# Reshaping a minibinder for a bacterial serine protease

The target was a bacterial serine protease.

Target sequence: MKNHGLAALAMFALTAAAPAPGERGAGAFERAMLDGQNEARAAAGVPPLTWDDRLAADAAVWADHIAETGRFEHSTWPRGGDPAGEGENLWMGSRGYFSYAQMVDTWVDEQRYFVDGAMPNLSTTGNWRDVGHYTQIIWRGTTRVGCALASGGDNDFVVCRYSSPGNVMGSRAR

Starting binder: EIVIDSQFRFLPIKDKEDLDKAEEIVEKMIDSMLKDEEIRKEVKKELKEFIKKLRERDDKKDAGEEIEEFVDEWQEKYLR

Predicted structure:
């Protein structure tokens, strides 16, 4: 009776914790859109936005339209539905490649060209389109935001809607 | 590849004074955004003709939207 057993190794996996699942899903999208924009607003010294489900629904209609048609363009958005209007930021990129935070960062990073002035004189470049997503995000008169994501073909599309609308000609962002 | 776009707005154009302010703002946009002198001259001429038509109308409903479309058209033509 002589058993020379190899030690049975009960190996605990000592690997680093698995990466957190990607932050994709309806709740994660809303949080990323709101948090990224409100971080920029805090840095700019303006009050935070609140999420508005009606604006998000309006954004979804347009995002679905872009995804279905492949036409990446601003809505003429229903002037008869809201006489004050809604501001709009658009984003398009390779499907599934970008995190929600990266989408918002694309807009917020325009801050590097921003100077305080009255629209359209808000950019060191002389072109307001170089800062116009950022200035909509930090627009003091804007109090509500709602966003939607749609996918079509090889692309993801994001639409954000804002009330009251920003980028008003002749007015300051903050 | 990432493509982004944002929208600007005019306040409602109700009278001649609002129209004059809008014309001045668009002229400043042309001067700051279009670098080619011949293009600036052409677009300013188009602006004057367009604003003249708006001034001659009794009803300025939708004038703000029409000015927004005018700006979008020359920006797309000469900047994209």
């Amino acid at each position: 009776m002589k058993n020379h057993g190899l030690a049975a190794l009960a190996m605990f996996a000592l690997t680093a914790a698995a990466p957190a699942p990607g932050e994709r899903g309806a709740g994660a999208f809303e949080r990323a859109m709101l948090d990224g924009q409100n971080e920029a607003r805090a840095a700019a010294g303006v009050p935070p936005l609140t999420w508005d489900d009606r604006l998000a629904a309006d954004a979804a209609v347009w995002a679905d339209h872009i995804a279905e048609t492949g036409r990446f363009e601003h809505s003429t958005w229903p002037r008869g539905g809201d006489p004050a209007g809604e501001g709009e930021n658009l984003w398009m990129g390779s499907r599934g490649y970008f995190s929600y935070a990266q989408m918002v960062d694309t807009w917020v990073d325009e801050q590097r060209y921003f100077v305080d002035g009255a629209m359209p004189n808000l950019s060191t470049t002389g072109n307001w389109r170089d800062v116009g997503h950022y200035t909509q995000i930090i627009w003091r008169g804007t109090t509500r935001v709602g966003c939607a994501l749609a996918s079509g073909g090889d692309n993801d599309f994001v639409v954000c809607r804002y009330s009251s609308p920003g980028n008003v000609m002749g007015s300051r962002a903050r | 590849e990432i493509v982004i776009d944002s929208q600007f707005r005019f306040l409602p154009i109700k009278d001649k004074e609002d129209l004059d302010k809008a014309e001045e703002i668009v002229e400043k946009m042309i001067d700051s955004m279009l670098k080619d002198e011949e293009i600036r001259k052409e677009v300013k001429k188009e602006l004057k003709e367009f604003i003249k038509k708006l001034r001659e109308r009794d009803d300025k409903k939708d004038a703000g939207e029409e000015i927004e479309e005018f700006v979008d058209e020359w920006q797309e033509k000469y900047l994209r």

All structures and binding outcomes here came from computation, and none was measured.

## Step 1: Positions 3 and 4

With arginine in place of the binder's Val3 and leucine in place of Ile4, the predicted grip tightened. Both strand residues kept their target partners: Phe72 and Met92 for Arg3, and Trp91, Thr106, Trp107 and His133 for Leu4. The binder's Ile25 also reached the target's Pro120, but nothing clearly explained the gain. This became the baseline, the best design so far.

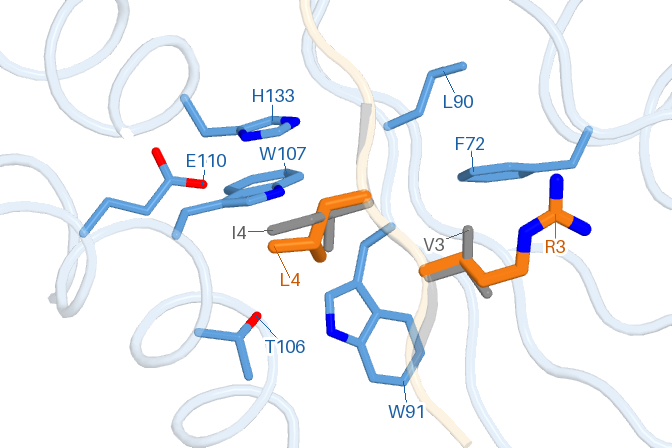
Arginine for Val3 and leucine for Ile4 near the target's Phe72, Trp91 and Trp107, with old side chains gray, new ones orange and target residues blue. In every panel, a dashed line is a polar contact in that particular model; the text follows the consensus of the predictions, so the two can differ.

## Step 2: Positions 4 and 7

Given lysine in place of Leu4 and serine in place of Gln7, the model expected improved binding. Lys4 left the target's Trp91 but added a salt bridge to Glu110 and a hydrogen bond to Thr106's backbone. Lysine plausibly suited the site because its carbon stem could lie against Trp107 while its tip found polar partners. Ser7 gave up the target's His74 and Ser75 but kept backbone bonds to Glu88 and Asn167. Both mutations were carried forward.

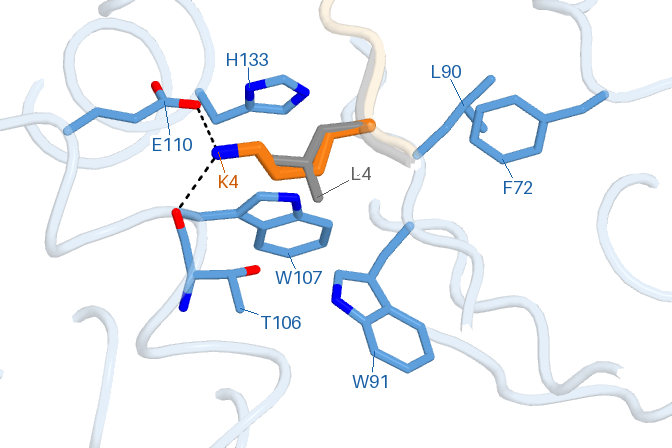
Lysine for Leu4, with the target's Trp91, Thr106, Trp107 and Glu110.

## Step 3: Positions 9 and 72

Lysine was tried in place of Arg9, with glutamine in place of Asp72, and predicted binding dropped. Lys9 kept its loop's backbone bonds but traded the target's Trp77 and Val168 for Pro165. Neutral Gln72, on the third helix, lost the salt bridge to the target's Arg129. Either loss could have mattered, and neither mutation was kept.

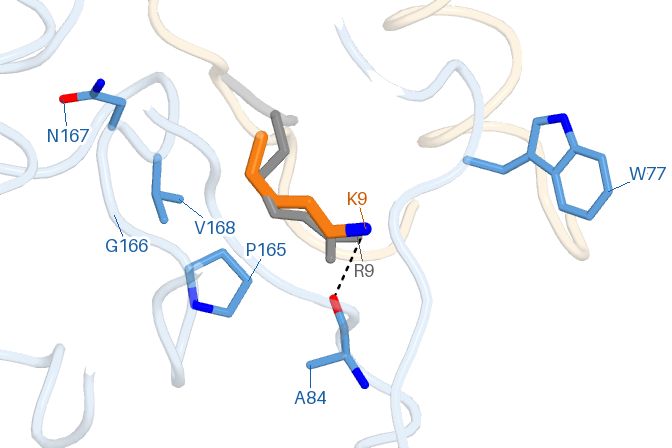
Lysine for Arg9, with the target's Trp77, Pro165 and Val168.

## Step 4: Positions 4 and 79

With isoleucine in place of Lys4 and glutamine in place of Leu79, the binder was expected to hold more weakly than the baseline. Ile4 regained the target's Trp91 but could not supply the salt bridge or side-chain hydrogen bond. That was the likelier cause, since position 79 only grazed the target's Asn127 either way. The baseline stood.

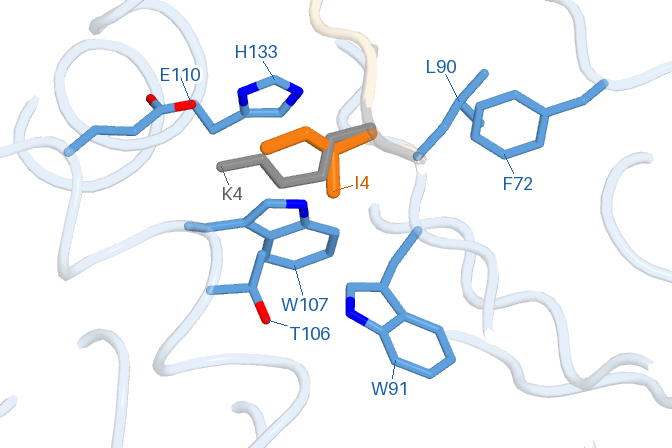
Isoleucine for Lys4, with the target's Trp91, Trp107 and Glu110.

## Step 5: Position 25

Leucine in place of Ile25 made a better predicted binder. This first-helix residue stayed against the target's Met169 and exchanged Pro120 for Gly170. Around it, new contacts joined the binder's Phe8 to the target's Met119, Lys28 to Pro120, and Met29 to Trp128. Moving the side chain's branch outward apparently let the helix settle against this hydrophobic patch. Leu25 joined the baseline.

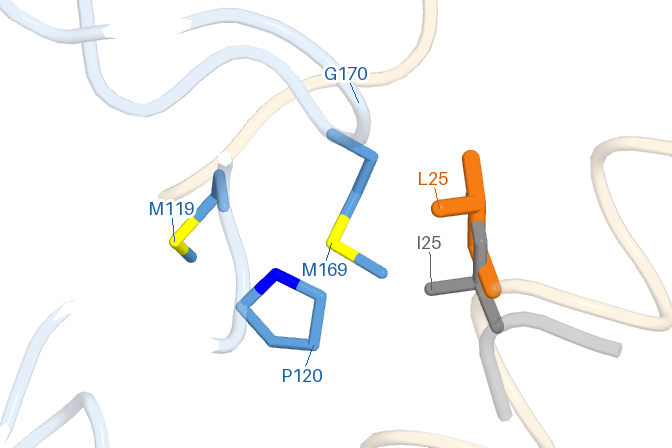
Leucine for Ile25, with the target's Met119, Pro120, Met169 and Gly170.

## Step 6: Positions 4 and 8

With alanine in place of Lys4 and lysine in place of Phe8, the modelled grip was far looser. Little Ala4 reached only the target's His133. Lys8 retained Trp128 but lost Met119, Asn167 and Met169, and brought a positive charge near the target's Arg129. Both mutations plausibly hurt, and both were discarded.

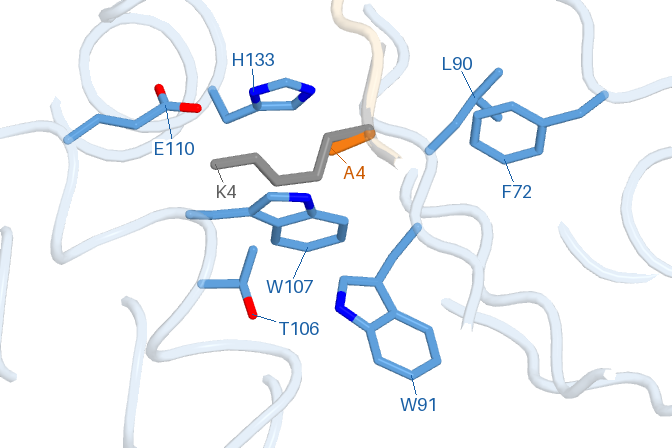
Alanine for Lys4, with the target's Trp107, Glu110 and His133.

## Step 7: Positions 2 and 10

Given leucine in place of Ile2 and tyrosine in place of Phe10, the model expected greatly diminished binding. Ile2 had rested against the target's Trp91 and Phe98, and Phe10 against Met169. The variant could not be placed reliably on the target, leaving no contacts to explain why such conservative swaps fared so poorly. The baseline remained.

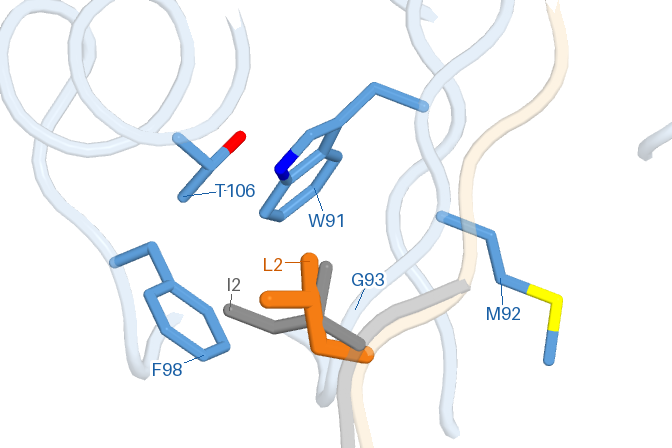
Leucine for Ile2, with the target's Trp91 and Phe98.

## Step 8: Positions 29 and 79

Phenylalanine was tried in place of Met29, with isoleucine in place of Leu79, and binding fell sharply in the model. Phe29 met the same target residues, Pro120, Trp128 and Met169, while Ile79 stayed peripheral. However, the binder's Lys28 lost the target's Pro120, and Ser32 lost Gly126. The rigid ring may have displaced the helix where flexible methionine had fitted. Neither mutation was retained.

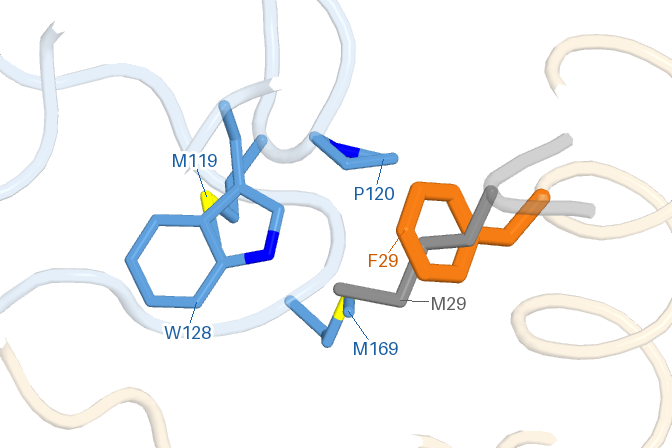
Phenylalanine for Met29, with the target's Pro120, Trp128 and Met169.

## Step 9: Positions 1 and 79

With glutamine in place of Glu1 and valine in place of Leu79, the binder was expected to hold more tightly. Before and after, position 1 only brushed the target's Met92, Gly93 and Ser94, and position 79 its Asn127. The binder's Arg80 even came near the like-charged target Arg129, so the contacts did not explain the gain. Both mutations entered the baseline.

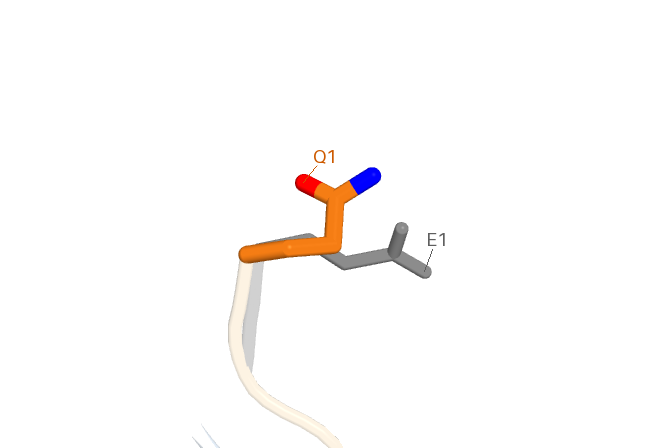
Glutamine for Glu1, with no target residue near enough to draw.

## Step 10: Positions 8 and 32

Tryptophan in place of Phe8, with glutamine in place of Ser32, made a much poorer predicted binder. Trp8 kept the same target partners, whereas the longer Gln32 hydrogen-bonded to the target's Asn121 instead of Gly126's backbone. The binder's Lys28 and Met29 lost the target's Pro120 and Trp128, respectively, suggesting that added bulk shifted the helix. The baseline was unchanged.

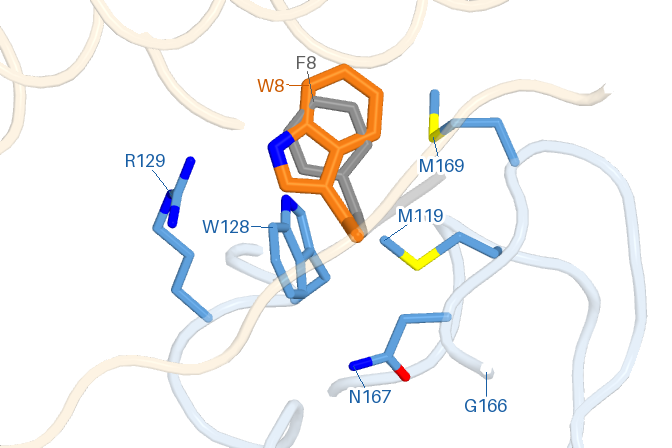
Tryptophan for Phe8, with the target's Met119, Trp128 and Met169.

## Step 11: Positions 4 and 33

With arginine in place of Lys4 and glutamate in place of Met33, the predicted grip loosened greatly. Arg4 preserved the salt bridge to the target's Glu110 but not the hydrogen bond to Thr106. Glu33 replaced helix packing against the target's Asn127 and Trp128 with a hydrogen bond to Trp128 and a salt bridge to Arg129, while the binder's Asp72 lost its own bridge to that arginine. The pair was dropped.

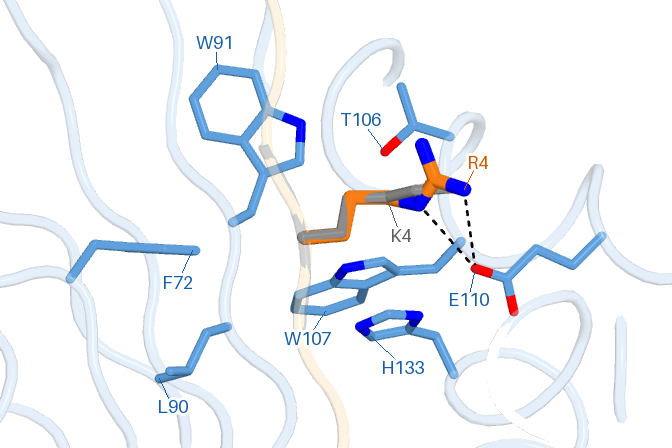
Arginine for Lys4, with the target's Thr106, Trp107 and Glu110.

## Step 12: Positions 8 and 28

Given tryptophan in place of Phe8 and glutamine in place of Lys28, the model expected diminished binding. Trp8 again preserved its contacts, while Gln28 swapped contact with the target's Pro120 for a hydrogen bond to Asn121. The smaller penalty than in step 10 hinted that Gln32 had contributed there, though tryptophan's own effect remained unresolved. Neither mutation was adopted.

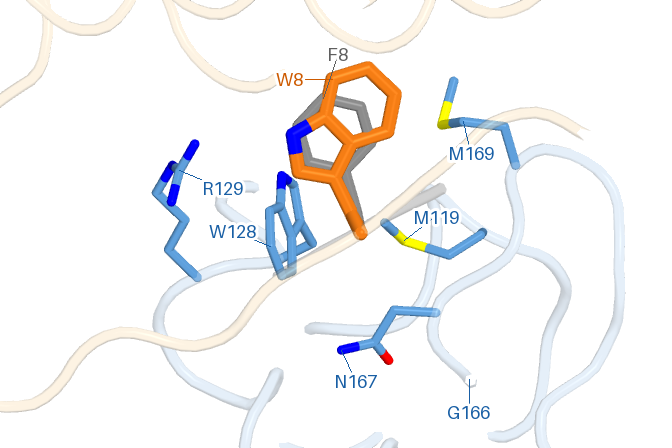
Tryptophan for Phe8, with the target's Met119, Trp128, Asn167 and Met169.

## Step 13: Position 33

Glutamate was tried alone in place of Met33, and predicted binding dropped steeply. It again bonded to the target's Trp128 and Arg129, while the binder's Phe8 lost the target's Met119 and Lys28 lost Pro120. The salt bridge apparently could not repay the loss of hydrophobic packing. This mutation could by itself account for step 11, leaving Arg4's effect uncertain. Met33 stayed.

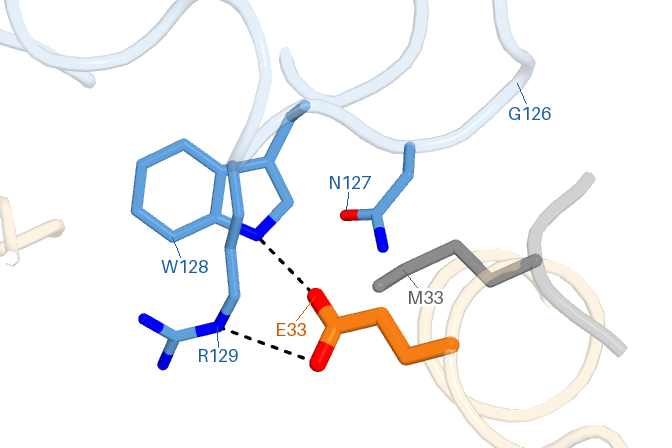
Glutamate for Met33, with the target's Asn127, Trp128 and Arg129.

## Step 14: Positions 25 and 35

With valine in place of Leu25 and alanine in place of Lys35, the binder was expected to hold far more weakly. Val25 touched the target's Pro120 and Met169, as isoleucine had, and the neighboring contacts gained in step 5 vanished. Valine and isoleucine both branch next to the backbone, a shape that seemed to fit less well here. Ala35 also lost a faint contact with the target's Thr125. The baseline held.

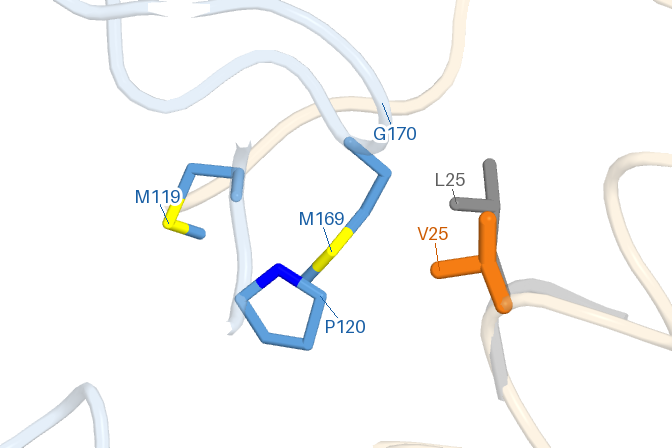
Valine for Leu25, with the target's Pro120, Met169 and Gly170.

## Step 15: Positions 2 and 8

Aspartate in place of Ile2, with glycine in place of Phe8, made a far poorer predicted binder, with no trustworthy placement on the target. A charge probably suited the target's aromatic Trp91 and Phe98 poorly, and glycine had no side chain to offer Trp128 and Met169. Both mutations were set aside.

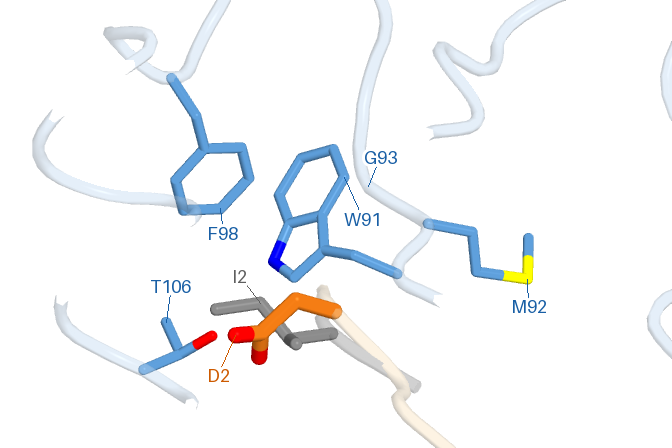
Aspartate for Ile2, with the target's Trp91 and Phe98.

## Step 16: Position 11

With proline in place of Leu11, the predicted grip was about the same. Both residues lay against the target's Val168, suggesting that this loop position tolerated either nonpolar shape. The baseline kept leucine.

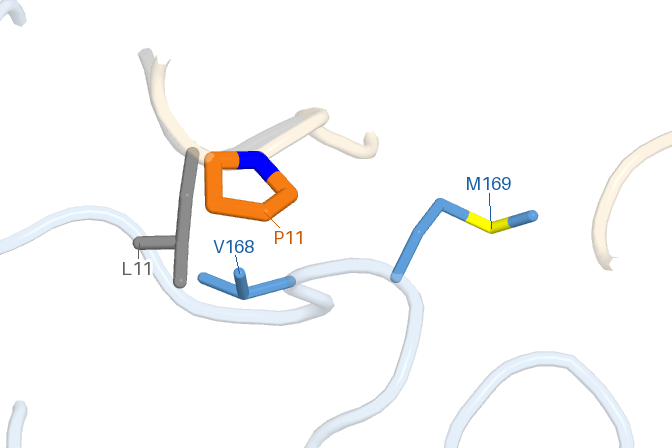
Proline for Leu11, with the target's Val168 and Met169.

## What this target wants

The best design came from step 9 and carried Gln1, Arg3, Lys4, Ser7, Leu25 and Val79. It had a confidently modelled interface and was predicted to bind far better than the start.

Final binder: QIRKDSSFRFLPIKDKEDLDKAEELVEKMIDSMLKDEEIRKEVKKELKEFIKKLRERDDKKDAGEEIEEFVDEWQEKYVR

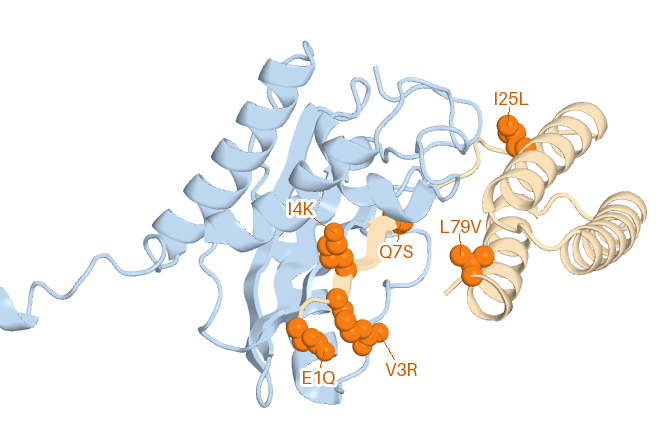
The final complex, with the target pale blue, the binder pale orange and side chains that differ from the start as orange spheres.

The predictions favored a binder strand and loop, positions 3 to 9, hydrogen-bonded to the target's backbone at Met92, Leu90, Glu88, Asn167 and Met169. Asp5 and Ser6 supplied further polar contacts, though neither was varied. At position 4, the favored designs had lysine, long enough to pass the target's Trp107 and reach Glu110.

They also favored closely fitted hydrophobic side chains: Ile2 against the target's Trp91 and Phe98, and Phe8, Phe10, Leu25, Met29 and Met33 over the patch around Pro120, Trp128 and Met169. Single mutations gave the firmest evidence, for leucine at 25 and methionine over glutamate at 33. Paired mutations supported keeping Arg9, Lys28, Ser32 and Asp72 more tentatively.

The predictions discouraged charges at 2, 8 and 33, extra bulk at 8, 29 and 32, and trading snug packing for a new polar bond, although only the charge at 33 was tested alone.